Nanobody substitutions against a Bacteroides endonuclease/exonuclease/phosphatase family protein

A leucine on one of the target's helices sits at the heart of this site, where side chains from the starting nanobody's CDR1, CDR3 and framework meet. The target is a Bacteroides protein of the endonuclease/exonuclease/phosphatase family, possibly a single domain of it. Every structure here is modelled, and every effect on binding is computed from those models rather than measured.

Target: MESNIEDYVFCATHQSLTPEDQFLAVPLIEKALQNVDKPIFMAGDMNSAPASAPQLELAKHFATLNDTTSYTFPADRPNRCIDYIYGYSKNGYRFDVQYRKVIEDTISSDHRPVQVIVQVKGK

Starting nanobody: QVQLVESGGGSVQAGGSLRLSCAASGYTSSIKVTAWFRQAPGKGDERVAVIEIDDGSTNYADSVKGRFTISQDNAKNTVYLQMNSLKPEDTALYYCASVSLDPDGQISLNWGQGTQVTVSS

Residues are numbered sequentially along each chain, not by an antibody scheme. Each round alters the baseline, the best design so far, and all substitutions are in the nanobody.

Round 1. Taken alone, the variant with lysine in place of Gln106 is predicted to bind about as tightly as the baseline. Both side chains at this CDR3 position only graze target Phe10 and Ala12, so the added charge appears to find no partner. Glutamine stays.

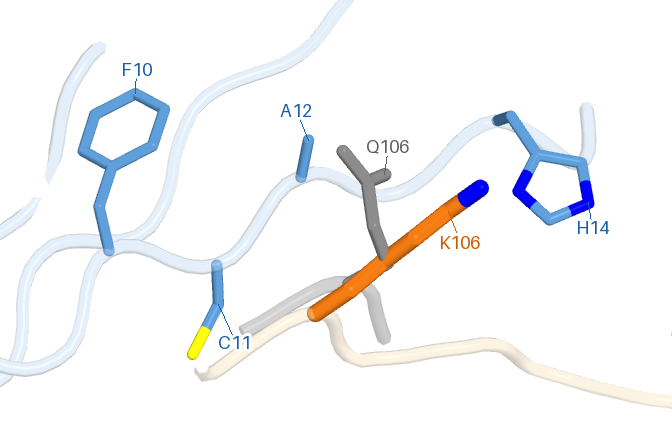
Lysine in place of Gln106 near target Phe10 and Ala12, with the old side chain gray, the new one orange and target residues blue. Dashes in these pictures mark polar contacts in a single prediction; the text goes by what most predictions agree on, which may be fewer bonds.

Round 2. Assuming the binder acquires glutamate in place of Ile107, the complex is expected to be less stable. This CDR3 isoleucine packs against target Cys11, Thr13 and Leu33 and forms a backbone hydrogen bond with Ala12. The variant cannot be placed reliably, plausibly because burying a charge in this largely nonpolar spot is costly. Isoleucine stays.

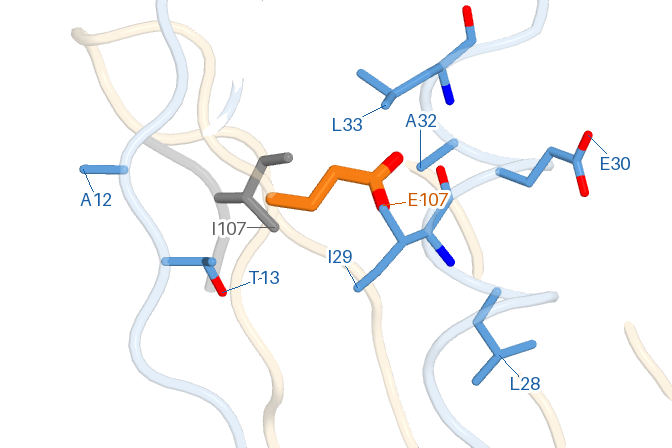
Glutamate in place of Ile107, overlaid on the earlier pose near target Ala12, Thr13 and Leu33.

Round 3. With aspartate in place of Lys32, serine in place of Ala35 and lysine in place of Leu109, predicted binding worsens. The original residues, two in CDR1 and one in CDR3, rest on target Ala32, Leu28 and Ala25, respectively. Polar groups probably suit this nonpolar helix face poorly, but the variant's pose is uncertain and no single substitution can be blamed. None is kept.

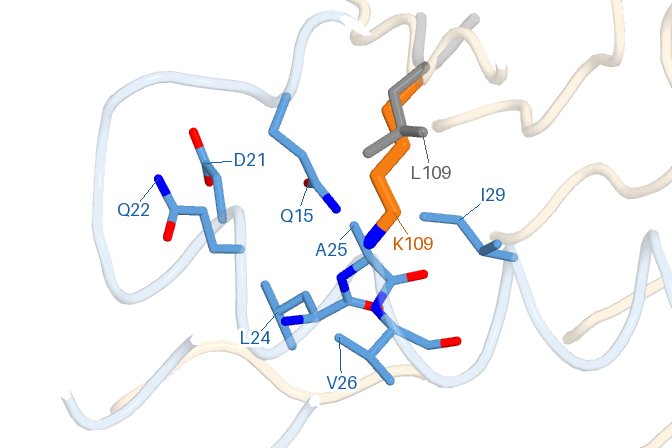
Lysine in place of Leu109, overlaid on the earlier pose near target Ala25 and Ile29.

Round 4. On its own, asparagine in place of Gly105 may well tighten predicted binding. The CDR3 glycine brushes the target from Val9 to Ala12, whereas asparagine brushes Tyr8 and Lys38. Such faint contacts do not explain the gain. The variant becomes the baseline.

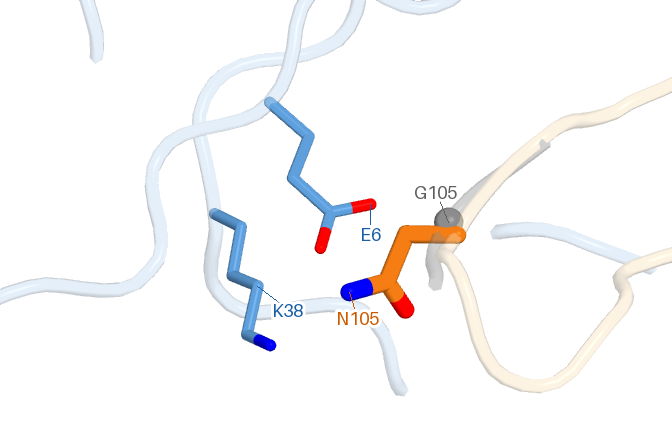
Asparagine in place of Gly105 near target Glu6 and Lys38, with the old binder overlaid on the new pose.

Round 5. If the binder acquires isoleucine in place of Leu101 and leucine in place of Gln106, the modelled complex is more stable. Leu101, in CDR3, only skims target Val36, while isoleucine packs against Leu33. Gln106 has no lasting contact, while leucine lies on target Phe10, Phe41 and Met42. The pose shifts, and the binder's Asn105 now meets target Pro39 and Ile40, hydrogen bonding to the Pro39 backbone. Greater nonpolar burial is a likely reason, though the credit cannot be divided. Both substitutions carry forward.

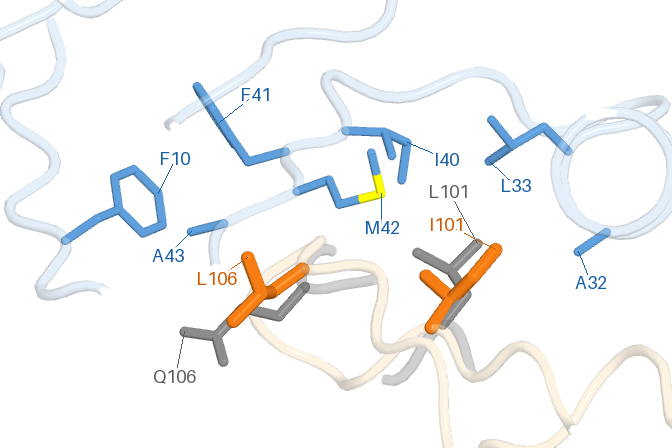
Leucine in place of Gln106 and isoleucine in place of Leu101 near target Phe10, Leu33, Phe41 and Met42, with the old binder overlaid on the new pose.

Round 6. With histidine in place of Val99 and leucine in place of Ile101, predicted binding worsens sharply. Val99, in CDR3, nestles among target Leu28, Ile29 and Ala32, and Ile101 sits against Leu33. No dependable pose emerges for the variant. A larger, polar ring may fit valine's niche badly, but the return to leucine could also contribute. The baseline stands.

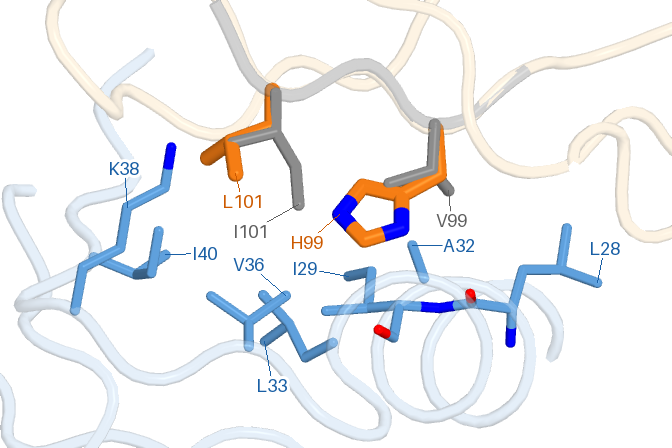
Histidine in place of Val99 and leucine in place of Ile101, overlaid on the earlier pose near target Leu28, Ile29, Ala32 and Leu33.

Round 7. Taken alone, leucine in place of Ile107 may well give tighter predicted binding. In the current pose, isoleucine contacts target Leu33, Ile40, Met42 and Phe62, and its backbone pairs with that of Phe41. Leucine keeps the pairing and trades Phe62 for Ile29. The two are isomers, so branching farther from the backbone probably fits this pocket better. Leucine joins the baseline.

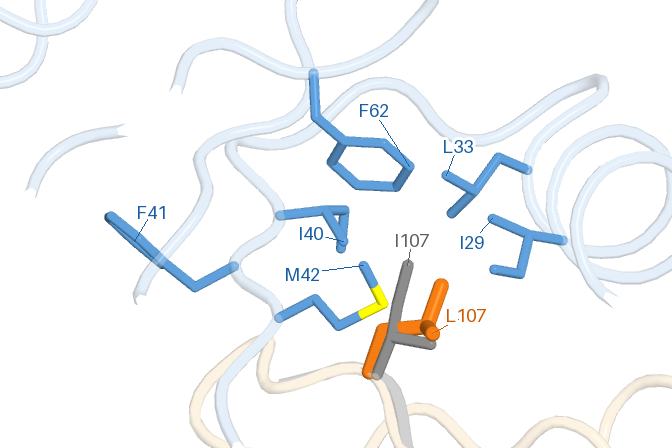
Leucine in place of Ile107 among target Ile29, Leu33, Ile40, Met42 and Phe62.

Round 8. Assuming methionine in place of Lys32, glycine in place of Asp102 and arginine in place of Asp104, the complex is predicted to be much more stable. Methionine rests on target Ala32 as lysine does, and neither residue at 102 holds a contact. In CDR3, Asp104 hardly reaches target Tyr8, whereas Arg104 packs against it, hydrogen bonds to it through its own backbone, and also bonds to the backbone of Asp7. Elsewhere, the binder's Ile101 gains target Val36, its Glu52 stops packing against Lys31, and its Asp45 is no longer close to the like-charged Asp21. Arginine makes the most visible difference, and shedding two aspartates may help near target Glu6 and Asp7, but neither effect is isolated. All three substitutions carry forward.

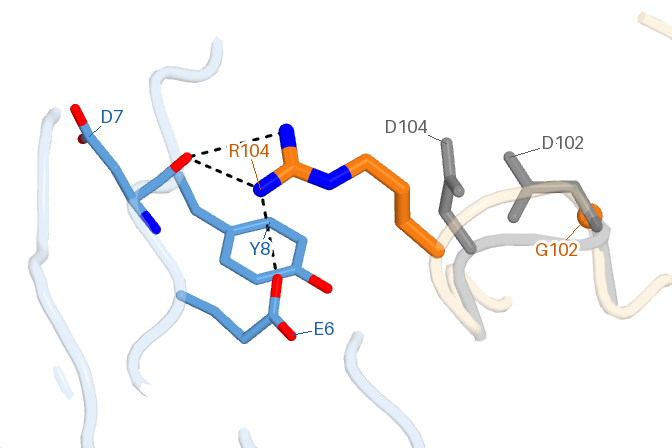
Arginine in place of Asp104 and glycine in place of Asp102, with target Glu6, Asp7 and Tyr8.

Round 9. With leucine in place of Ala35, tryptophan in place of Val99 and histidine in place of Arg104, modelled binding worsens greatly. Leucine adds target Ala25 to alanine's contact with Leu28. Tryptophan keeps Ile29 but swaps Leu28 and Ala32 for Ala25 and Met42. Histidine loses arginine's hydrogen bonds and only grazes target Tyr8 and Phe41. The pose shifts, bringing the binder's Asp45 back near target Asp21. Crowding at the helix and the lost bonds could both matter. None is kept.

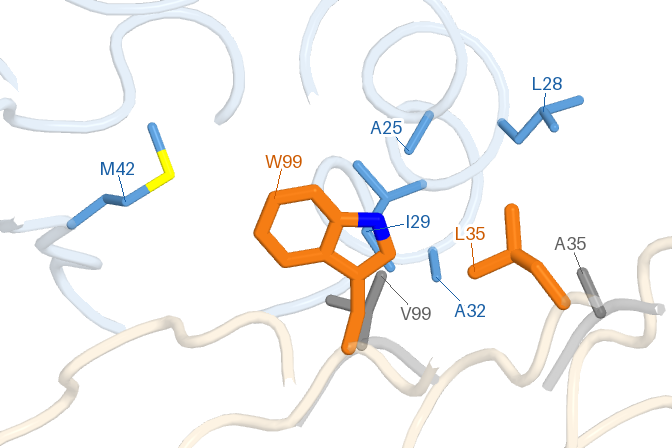
Tryptophan in place of Val99 and leucine in place of Ala35, with target Ala25, Leu28, Ile29 and Met42.

Round 10. By itself, glycine in place of Val99 is predicted to bind far less tightly than the baseline. It removes the side chain that sits among target Leu28, Ile29 and Ala32, and the variant's pose is uncertain. Alongside the histidine and tryptophan variants, this suggests that the niche needs filling with something compact and nonpolar. Valine stays.

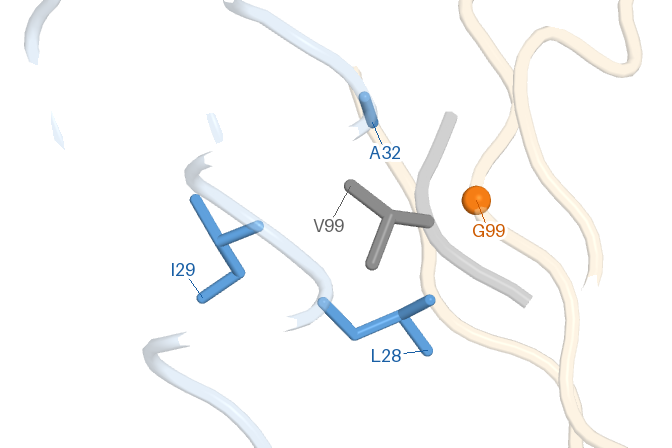
Glycine in place of Val99 beside target Leu28, Ile29 and Ala32.

Round 11. Should the binder acquire methionine in place of Asn105, the complex is expected to be much less stable. Methionine preserves the backbone pairing with target Phe41 and the packing against Pro39 and Ile40. It loses the Lys38 contact and the hydrogen bond to the Pro39 backbone, which suggests that asparagine's amide matters in this pose. Asparagine stays.

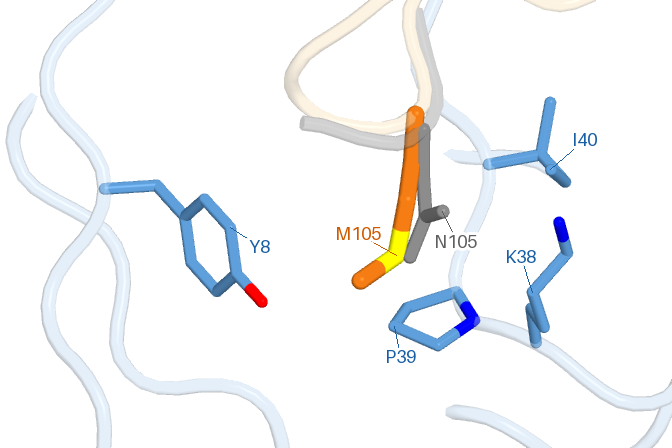
Methionine in place of Asn105 near target Lys38, Pro39 and Ile40.

Round 12. With proline in place of Leu106, predicted binding worsens severely. Leucine covers target Phe10, Phe41 and Met42, while the variant has no reliable pose. Proline offers less reach and constrains the chain, which may disturb the backbone bonds that both its neighbours make to target Phe41. It is discarded.

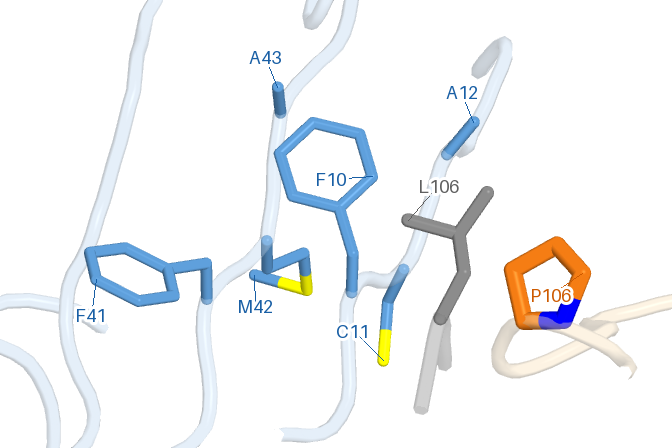
Proline in place of Leu106 near target Phe10, Phe41 and Met42.

Round 13. Taken alone, isoleucine in place of Leu106 may well weaken predicted binding. It retains target Phe10 but loses Phe41 and Met42. Being hydrophobic is apparently not enough here, and leucine's shape seems to span the patch better. Leucine stays.

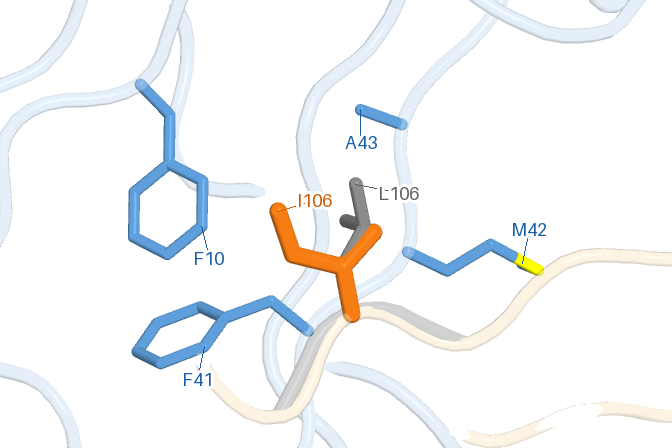
Isoleucine in place of Leu106 near target Phe10, Phe41 and Met42.

Round 14. Assuming the binder acquires arginine in place of Ser108, the modelled complex is about as stable as before. This CDR3 serine only skims target Gln15, whereas arginine packs against His14 and hydrogen bonds to its backbone. The cost of immobilising a long side chain may offset the new contacts. Serine stays.

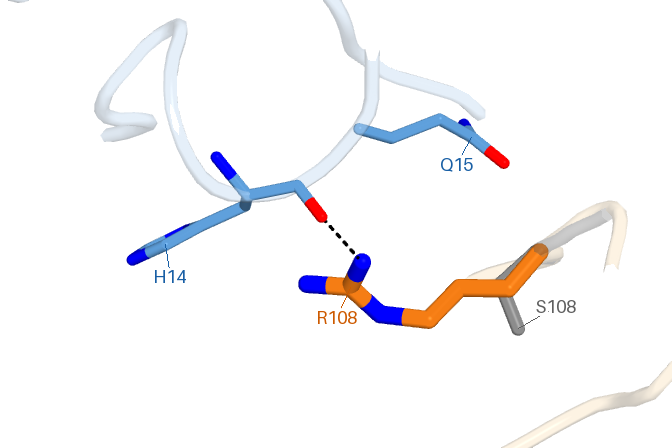
Arginine in place of Ser108 near target His14 and Gln15.

Round 15. With methionine in place of Leu109, predicted binding holds. Both residues pack against target Leu17, Ala25 and Ile29 and hydrogen bond through their backbone to Gln15. The position appears to accept either nonpolar side chain, and the baseline keeps leucine.

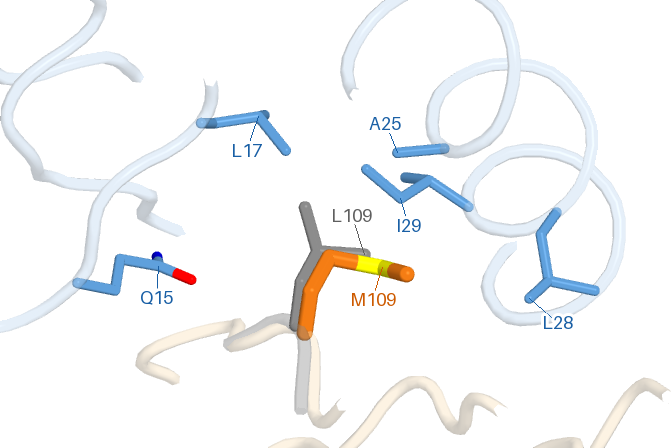
Methionine in place of Leu109 among target Gln15, Leu17, Ala25 and Ile29.

Round 16. Taken together, phenylalanine in place of Met32, methionine in place of Arg104 and methionine in place of Leu107 are predicted to give far weaker binding. Phenylalanine loosens the contact with target Ala32, and Met104 gives up arginine's hold on Asp7 and Tyr8. Met107 keeps target Ile29 and Leu33 but exchanges Ile40 and Met42 for Val9 and Cys11, and its backbone pairs with Phe10 and Ala12 instead of Phe41. The binder's Leu109 also loses its bond to target Gln15. CDR3 seems to have slipped from its seat, though no one substitution can be singled out. None is kept.

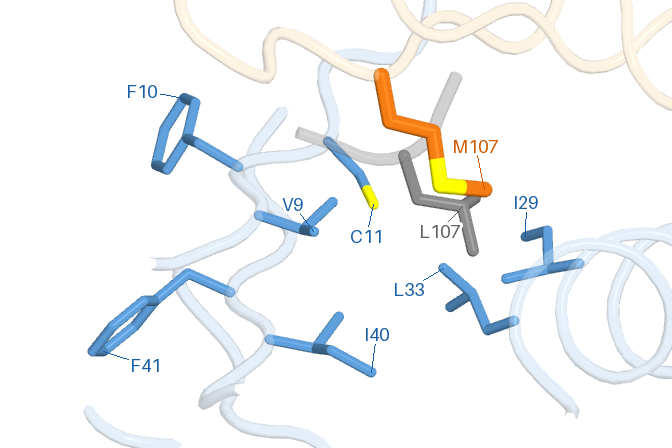
Methionine in place of Leu107 among target Val9, Phe10, Cys11, Leu33 and Phe41.

The best design overall is the baseline from round 8, carrying Met32, Ile101, Gly102, Arg104, Asn105, Leu106 and Leu107. It is predicted to bind far better than the starting nanobody, through a confidently modelled interface.

Final nanobody: QVQLVESGGGSVQAGGSLRLSCAASGYTSSIMVTAWFRQAPGKGDERVAVIEIDDGSTNYADSVKGRFTISQDNAKNTVYLQMNSLKPEDTALYYCASVSIGPRNLLSLNWGQGTQVTVSS

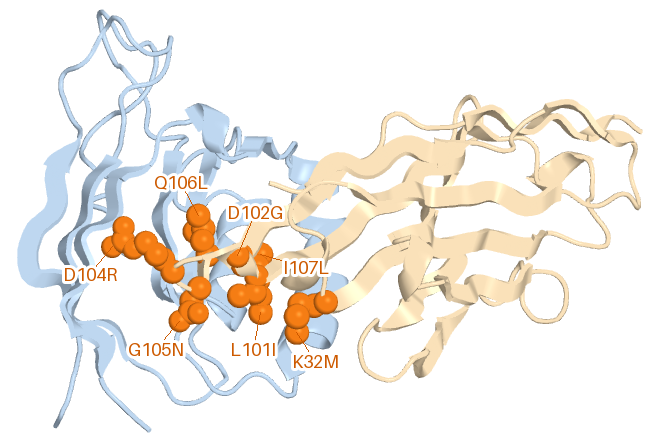
The whole final complex, with the target pale blue, the binder pale orange and the side chains that differ from the start as orange spheres.

Against this target, the predictions favor a CDR3 that pairs its backbone with target Phe41 and buries well-shaped nonpolar side chains around it. Leucine is preferred over isoleucine at binder position 106, on target Phe10, Phe41 and Met42, and at 107, among Ile29, Leu33, Ile40 and Met42. A compact valine at 99 meets the helix at target Leu28, Ile29 and Ala32, supported by the binder's Val33, Ala35, Phe37 and Ile101. Leucine or methionine serves at 109.

Polar side chains are favored where they reach the target's backbone at the end of this patch: asparagine at binder position 105 and, on less direct evidence, arginine at 104. An extra hydrogen bond is no guarantee, as arginine at 108 shows. The predictions argue against a negative charge at 107, proline at 106, methionine at 105 and glycine at 99, and they advise caution with large rings at 99 or new polar groups against the nonpolar helix face.